# Reshaping a minibinder against human adenylate kinase isoenzyme 1

The target, human adenylate kinase isoenzyme 1: MEEKLKKTKIIFVVGGPGSGKGTQCEKIVQKYGYTHLSTGDLLRSEVSSGSARGKKLSEIMEKGQLVPLETVLDMLRDAMVAKVNTSKGFLIDGYPREVQQGEEFERRIGQPTLLLYVDAGPETMTQRLLKRGETSGRVDDNEETIKKRLETYYKATEPVIAFYEKRGIVRKVNAEGSVDSVFSQVCTHLDALK

The starting binder, 69 residues long: QKLPEERIFVKRLEKDGKKYYIYFFEEEGEEFLALADEEDNILKQIFVYSINMPFYPIQRELEEFLESL

Backbone model:
Amino acid sequence: MEEKLKKTKIIFVVGGPGSGKGTQCEKIVQKYGYTHLSTGDLLRSEVSSGSARGKKLSEIMEKGQLVPLETVLDMLRDAMVAKVNTSKGFLIDGYPREVQQGEEFERRIGQPTLLLYVDAGPETMTQRLLKRGETSGRVDDNEETIKKRLETYYKATEPVIAFYEKRGIVRKVNAEGSVDSVFSQVCTHLDALK
Amino acid sequence: QKLPEERIFVKRLEKDGKKYYIYFFEEEGEEFLALADEEDNILKQIFVYSINMPFYPIQRELEEFLESL
């Protein structure tokens, strides 16, 4: 099972709030049949399952403690192993969020094939989030809060992008345009994988 | 603003005989800790950069917000 993971396509998807990353992941799944794995969804599923690991995670979170990187990787690997015989490839969403996470993924699971960097720039992403806030009524969807979220995102993401650029596997997608025009760029990169 | 259905219970709080809750949830690729009431109304939410980080400072901020009400 783990040996098959080393031969399977693994796509990291990176994009900030308001980038449209979620919509692009949905379209990728529809067209290419990749297995979409989100670290937030894996955490939620594990906790809600009532498993021993889920109960331990609940205790860690209640105490405000660090969720160990080893545990995050174990959840990712388990989900990937469960699907490896039928999956056409994996979309990993929400991971890595720092260089160390990428290095440990490679050591424990396998080499990423490609990193898709879905980026619309801070001004466009701000305006998209402000417009969403007008319809959602979210308590923290104001310009100051949104700009701080984006600053945190870019500051943390830049080292990850730089790390994988040195390996030649980053494919930046200009997400300024329409959903379909952005997806066309995505397809160009994914079709190149063979 | 209503709390999403897909969420993780984190902690229960009480103030003046009323119950409040801290939840974790993901929405559009972003993760949050949120303070909510019994009707799932979000009173305050704070962005969580990585689930591989301590939640205590954010939980403290939410608890302090509740006490300020």

The site has two chemical characters. Target Leu43, Val47, Met61, Leu66 and Val72 offer hydrophobic surfaces, met by binder Ile8, Val10, Phe24, Ile51, Pro54 and Phe55. Target Arg44, Arg97, Arg132, Arg138 and Arg149 offer positive charges, met by binder glutamates.

All structures and binding outcomes here are computed predictions, not measurements. Each variant is made from the best design so far, called the parent, and every replacement is in the binder.

## Isoleucine 8 to valine, glutamate 31 to asparagine

Is this variant expected to keep, gain or lose binding? It is likely to gain a great deal, and it becomes the parent.

On the first strand, Ile8 lies against target Leu43, Arg44, Val47 and Met61; the smaller valine keeps only Arg44 and Val47. On the third strand, Glu31 gives up a salt bridge to target Arg97, and asparagine just grazes target Thr39 and Gly40. These losses do not explain the gain. Perhaps burying the glutamate costs more than its bridge repays, but neither replacement is tested alone.

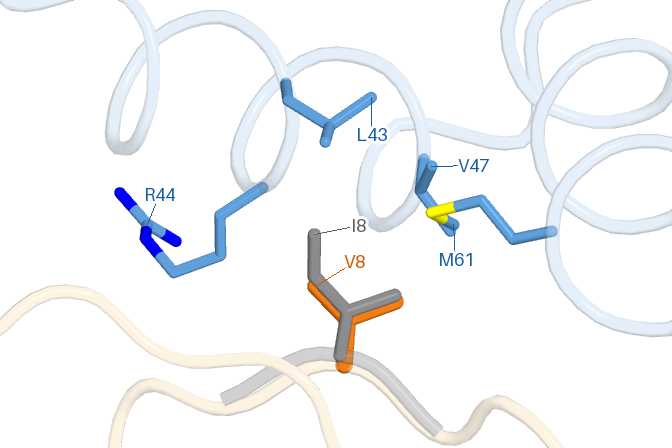
Isoleucine 8 to valine beside target Leu43, Arg44, Val47 and Met61, with the old side chain gray, the new one orange and target residues blue. Throughout, dashed lines are the polar contacts of just the one model drawn; the discussion ignores those that don't recur across predictions.

## Tyrosine 49 to histidine, phenylalanine 55 to tryptophan

If this variant were built, would it beat the parent? Probably not; they are predicted to be even, so the parent stays.

In its loop, His49 keeps tyrosine's hydrogen bonds to target Arg97 but loses target Thr152 and Thr157. In the helix, Trp55 keeps phenylalanine's contacts with target Met61 and Gly64 and adds Leu43. The smaller and larger rings may offset each other, or both changes may matter little.

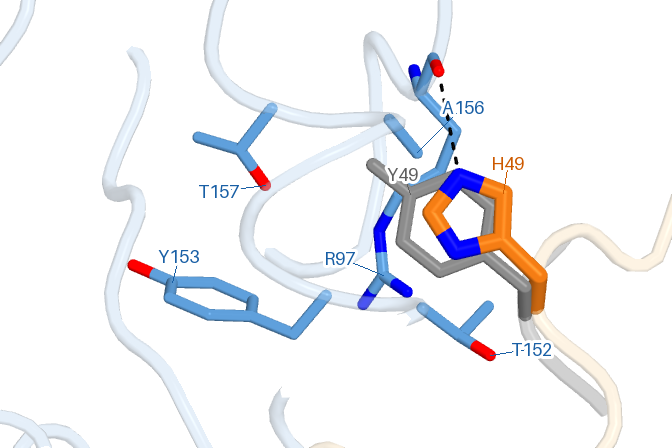
Tyrosine 49 to histidine, with target Arg97, Thr152, Ala156 and Thr157.

## Lysine 11 to arginine, glutamine 59 to isoleucine

Can these replacements be regarded as beneficial? No, they are predicted to be inconsequential, and neither is kept.

On the first strand, Arg11 hydrogen-bonds to the backbone of target Glu62, which lysine only brushes. In the helix, nonpolar Ile59 cannot make glutamine's hydrogen bond to the backbone of target Met61. Trading one bond for another plausibly leaves little net change.

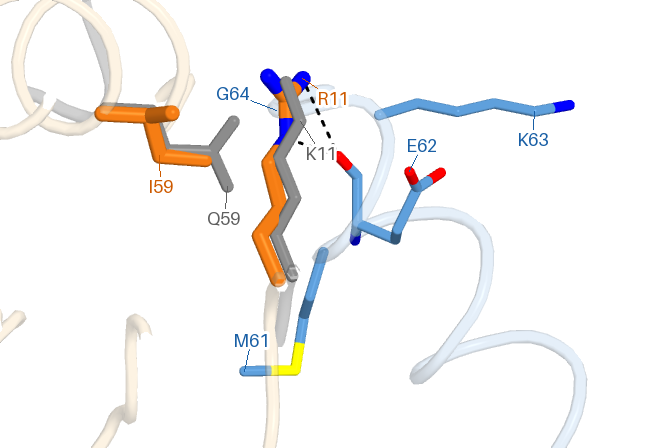
Lysine 11 to arginine and glutamine 59 to isoleucine, with target Met61 through Gly64.

## Phenylalanine 47 to glutamate, glutamine 59 to histidine

Does this variant lose or gain affinity relative to the parent? It gains predicted affinity, and both replacements are carried forward.

On the fourth strand, Phe47 rests against target Arg149 and Thr152. Glutamate lets go of Thr152 but adds a salt bridge to Arg149. His59 preserves the hydrogen bond to the backbone of target Met61 and also leans on Glu62. Pairing a charge in this arginine-rich region is an attractive explanation, although the credit belongs to the two replacements together.

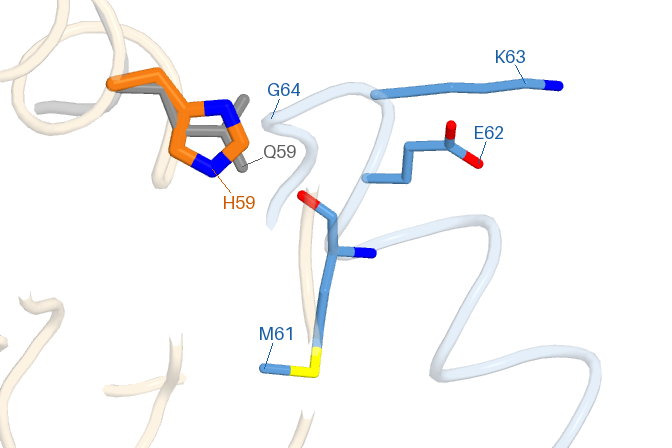
Glutamine 59 to histidine, with target Met61 through Gly64.

## Phenylalanine 32 to tryptophan, isoleucine 42 to valine

Is binding preserved, improved or reduced? Predicted binding is preserved, and the parent is unchanged.

On the third strand, Phe32 touches target Arg138 and Arg149, and the broader tryptophan also reaches Asp140. Loop position 42 only skims target Val139 with either side chain. An added contact evidently need not bring an advantage.

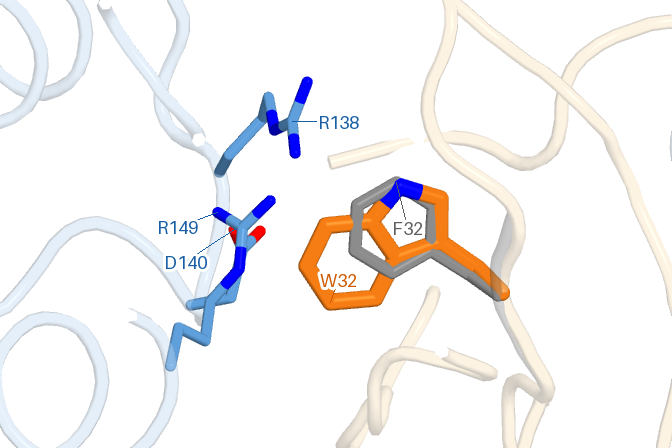
Phenylalanine 32 to tryptophan, with target Arg138, Asp140 and Arg149.

## Glutamine 1 to histidine, asparagine 52 to histidine

Should we expect this variant to keep, gain or lose binding? It is likely just to keep it, so the parent stands.

At the binder's tip, His1 stays against target Arg138 and adds Gly137, but loses a hydrogen bond to the Val139 backbone. In the loop before the helix, His52 exchanges asparagine's hydrogen bond to target Gln101 for one to the Leu69 backbone, and spreads over Leu66 and Pro68. These look like trades of similar value.

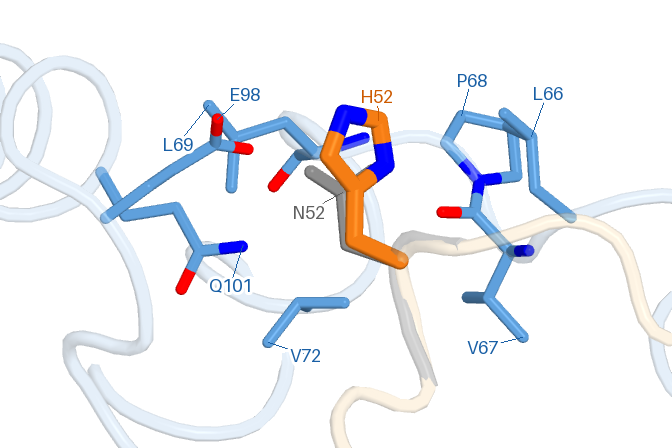
Asparagine 52 to histidine, with target Leu66 through Leu69 and Gln101.

## Glutamate 6 to aspartate, serine 50 to aspartate, tyrosine 56 to aspartate, histidine 59 to isoleucine

Would this variant outdo the parent? Probably not; they come out level in the prediction, and it is set aside.

The shorter Asp6 loses its loop's salt bridge to target Arg44, but also escapes the like charge of target Asp41. Loop residue Asp50 keeps serine's contacts with target Arg97 and Gln101 while bringing a negative charge near Glu98. In the helix, Ile59 loses the hydrogen bond to target Met61. Asp56 retains the bond to target Gly64, which joins two backbones and so does not require tyrosine.

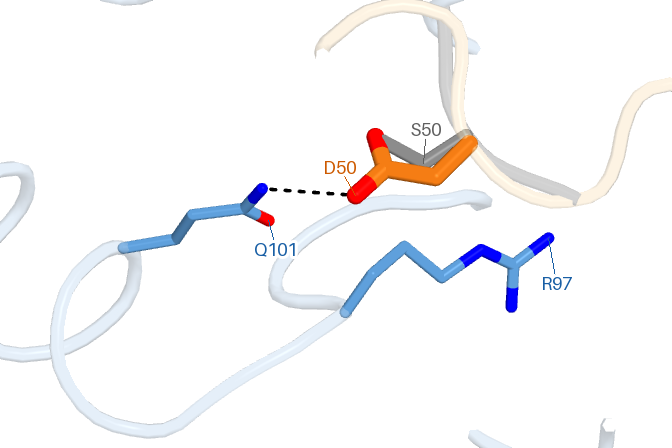
Serine 50 to aspartate, with target Arg97 and Gln101.

## Phenylalanine 32 to tryptophan, serine 50 to aspartate

Does this pair help engage the target? No, its computed effect is negligible, and the parent remains.

Trp32 stays on target Arg149, this time trading Arg138 for Asp140. Asp50 again holds target Gln101 and sits near both positive Arg97 and negative Glu98, where attraction and repulsion may roughly cancel.

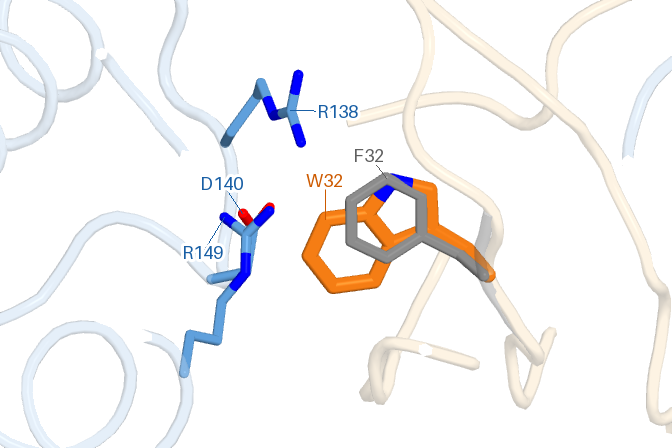
Phenylalanine 32 to tryptophan, beside target Arg138, Asp140 and Arg149.

## Glutamate 6 to leucine, phenylalanine 32 to tryptophan

Is affinity gained or lost here? Neither is predicted, so the variant is not adopted.

Leu6 lies against target Arg44 without glutamate's salt bridge, but also without its repulsion from target Asp41. As with aspartate, the bridge seems dispensable. Trp32 repeats its shift from target Arg138 toward Asp140.

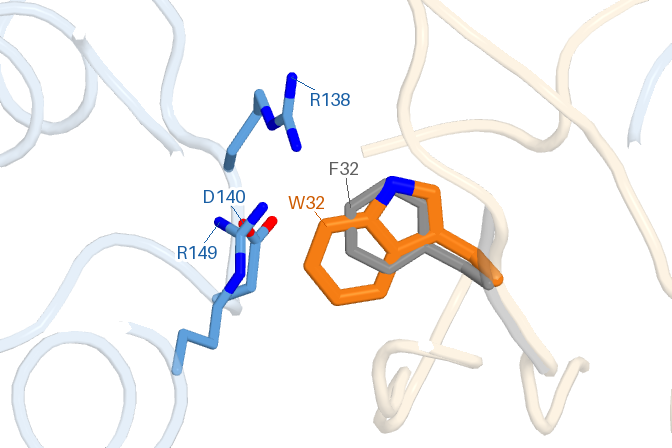
Target Arg138, Asp140 and Arg149 around the phenylalanine 32 to tryptophan replacement.

## Valine 8 to tyrosine, asparagine 31 to leucine, glutamine 45 to histidine, tyrosine 56 to asparagine

Do these replacements preserve, improve or reduce binding? Predicted binding is greatly reduced, and all four are dropped.

Tyr8 adds target Ser48 to valine's contacts, and Leu31 reaches target Leu43 where asparagine makes little contact. On the fourth strand, His45 loses glutamine's hydrogen bond to target Asp140, bonding to the Val139 backbone instead. Asn56 keeps the backbone link to target Gly64 and adds a side-chain bond there.

The new contacts give little warning of such a loss. Crowding at position 8, a poor fit at 31 or the missing Asp140 bond could each contribute, but this variant cannot separate them.

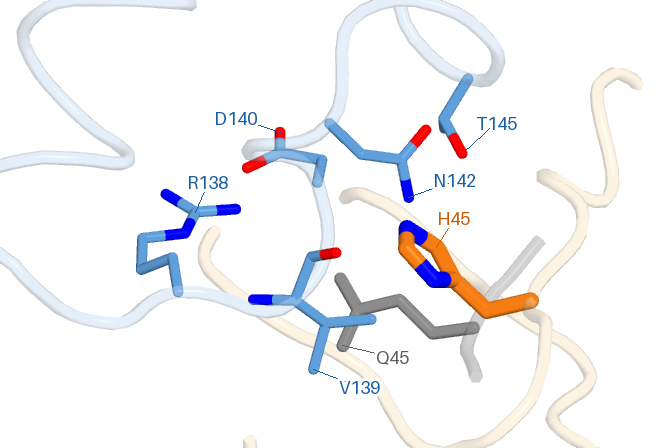
Glutamine 45 to histidine, with target Val139, Asp140 and Thr145.

## Glutamate 6 to leucine, isoleucine 42 to valine

Is binding expected to hold, rise or fall? It is likely to hold, leaving the parent in place.

Leu6 again replaces a charged contact with target Arg44 by simple packing, and Val42 stays at the fringe of target Val139. Both appear tolerated, with no benefit as a pair.

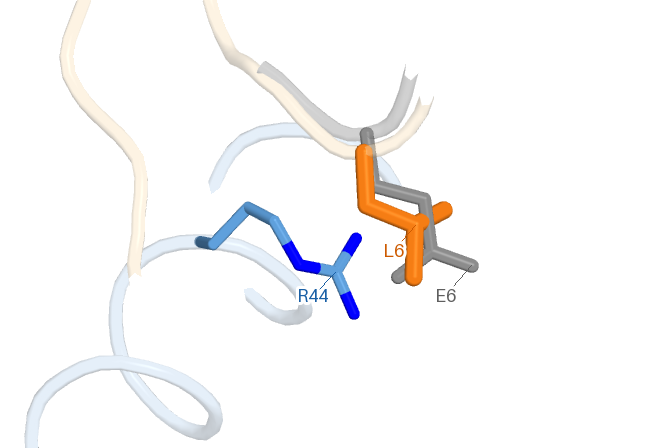
Glutamate 6 to leucine, with target Arg44.

## Glutamate 28 to aspartate, glutamate 47 to phenylalanine, phenylalanine 55 to methionine, histidine 59 to isoleucine

Assuming this variant were made, would it beat the parent? Probably not; it is predicted to fall short and is discarded.

Loop residue Asp28 keeps the salt bridge to target Arg132, and Met55 keeps the contacts with target Met61 and Gly64. Phe47, however, gives up the bridge to target Arg149, and Ile59 the hydrogen bond to Met61. Binder Glu30 also loses its bridges to target Arg138 and Arg149. Since Ile59 is tolerated in earlier variants, weaker pairing with the arginines is the likelier cause.

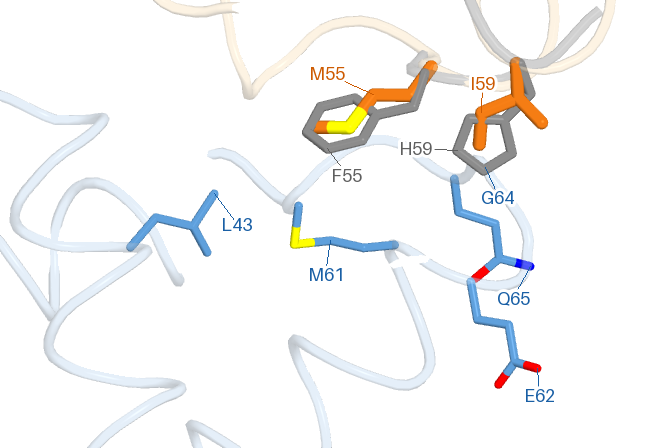
Phenylalanine 55 to methionine and histidine 59 to isoleucine, with target Leu43, Met61, Glu62 and Gly64.

## Glutamate 6 to leucine, phenylalanine 32 to tryptophan, serine 50 to aspartate, glutamate 63 to arginine

Can this combination be counted as beneficial? Yes, it is predicted to help slightly, and it becomes the parent.

As before, Leu6 rests on target Arg44 without a salt bridge, Trp32 moves from Arg138 to Asp140, and Asp50 keeps Arg97 and Gln101. The newcomer, helix position 63, has no lasting target contact as either glutamate or arginine. The contacts therefore do not explain the gain; small effects may add up, or Arg63 may act indirectly.

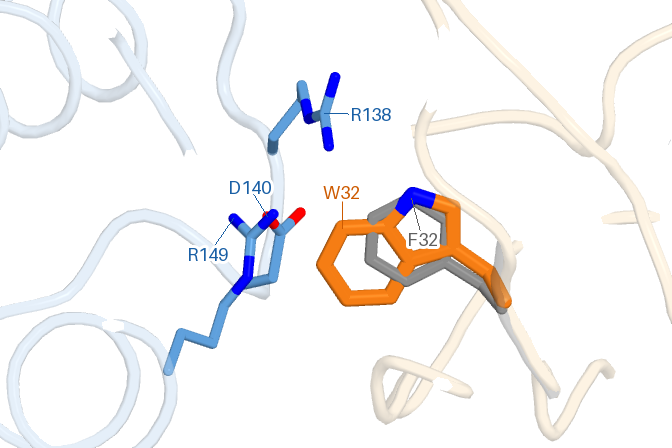
Phenylalanine 32 to tryptophan, near target Arg138, Asp140 and Arg149.

## Lysine 44 to phenylalanine, histidine 59 to isoleucine

Does this variant gain or lose affinity? Modelled affinity hardly moves, and the parent is retained.

On the fourth strand, position 44 only grazes target Val139, whether charged or aromatic. Ile59 again gives up the hydrogen bond to target Met61, further suggesting that this bond is optional.

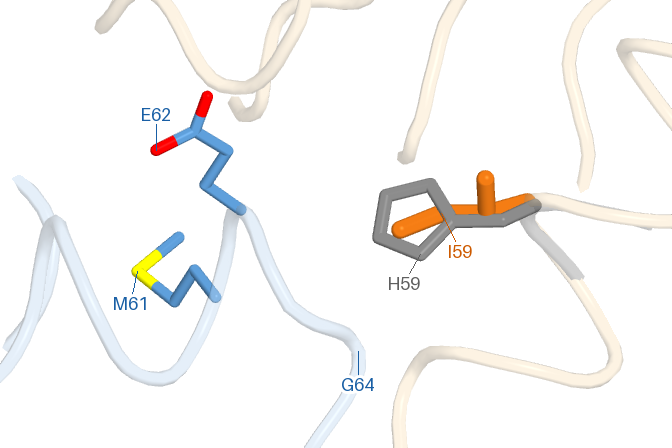
Histidine 59 to isoleucine, with target Met61, Glu62 and Gly64.

## Glycine 29 to aspartate, glutamine 45 to lysine

Is binding improved, reduced or preserved after these replacements? It is predicted to be preserved, and neither is taken up.

Where glycine makes little contact, loop residue Asp29 forms a salt bridge with target Lys21 but approaches Asp93. Lys45 turns the hydrogen bond with target Asp140 into a salt bridge but approaches Arg138. Each new charge meets both an opposite and a like charge, which may cancel the benefit.

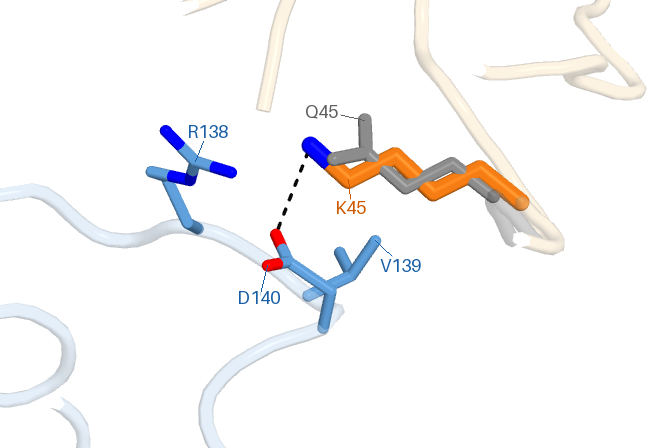
Glutamine 45 to lysine, with target Arg138, Val139 and Asp140.

## Valine 10 to isoleucine, phenylalanine 55 to methionine

Would you expect this variant to keep, gain or lose binding? It is likely to keep it, and the parent carries on.

On the first strand, Ile10 touches target Met61 as valine does. Met55 reproduces phenylalanine's packing on target Met61 and its backbone bond to Gly64. This patch seems to accept hydrophobic side chains of several shapes.

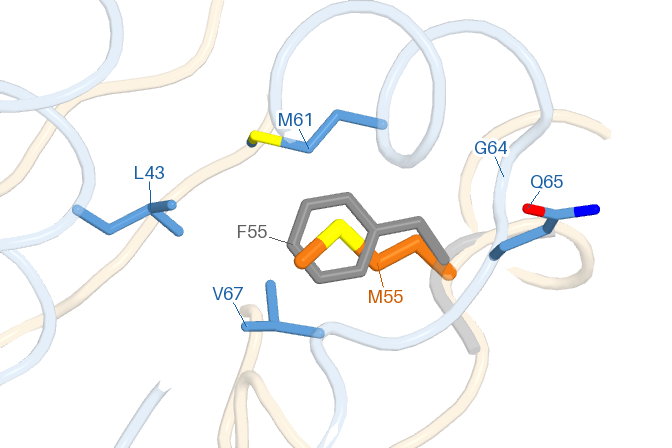
Phenylalanine 55 to methionine, with target Leu43, Met61, Gly64 and Val67.

## Tryptophan 32 to phenylalanine, tyrosine 49 to proline

Would this variant bind better than the parent? Probably not; the prediction is a tie, so the parent stays.

Phe32 covers target Asp140 and Arg149 as tryptophan does. Pro49 loses tyrosine's contacts with target Thr152, Tyr153, Ala156 and Thr157, yet keeps its backbone hydrogen bond to Arg97. Tyrosine, histidine and proline all share that bond, so it may matter more than the side chain.

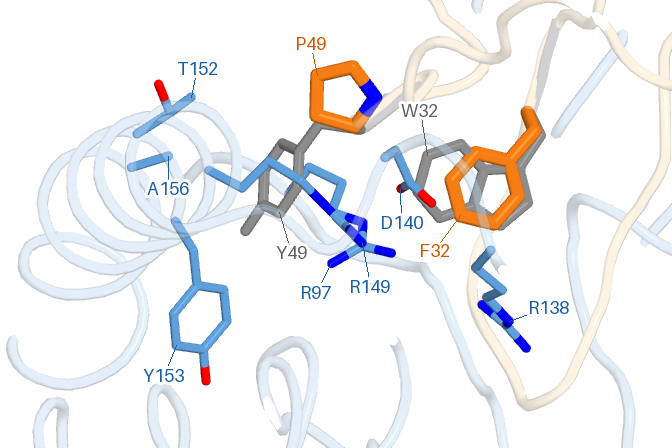
Tyrosine 49 to proline and tryptophan 32 to phenylalanine, with target Arg97, Asp140, Arg149, Thr152, Tyr153 and Ala156.

## The resulting design and what the target wants

The best design overall: QKLPELRVFVKRLEKDGKKYYIYFFEEEGENWLALADEEDNILKQIEVYDINMPFYPIHRELREFLESL

It carries Leu6, Val8, Asn31, Trp32, Glu47, Asp50, His59 and Arg63. It is predicted to bind far better than the starting design, and its interface is modelled with confidence.

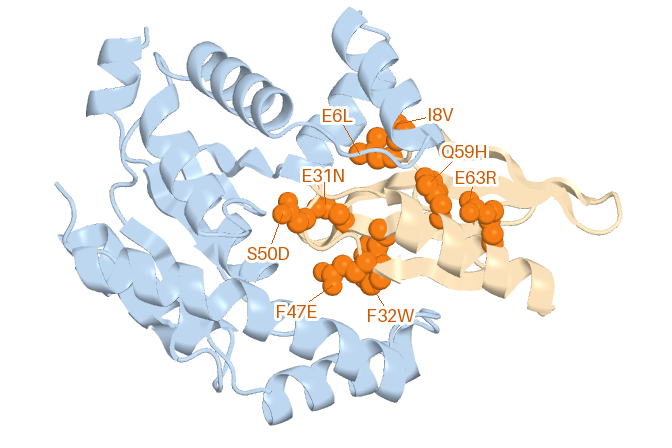
The final complex, with the target pale blue, the binder pale orange and side chains that differ from the start as orange spheres.

The predictions favor acidic side chains at binder positions 28, 30 and 47, facing target Arg132, Arg138 and Arg149, with an aromatic residue at 32 and a partner for target Asp140, glutamine or lysine, at 45. They also favor a small valine at 8 together with a neutral, polar asparagine at 31, the pair behind the largest gain.

Hydrophobic binder residues at 10, 24, 51, 54 and 55 cover the surface around target Leu43, Met61 and Leu66, although 24, 51 and 54 are never varied. Backbone hydrogen bonds from binder 49 to target Arg97, and from binder 55 and 56 to target Gly64, persist with every side chain tried.

The predictions argue against combining tyrosine 8, leucine 31, histidine 45 and asparagine 56, and against sets of replacements that strip the salt bridges from target Arg149. They offer little reward for merely enlarging a side chain, or for adding a charge where the target presents both signs.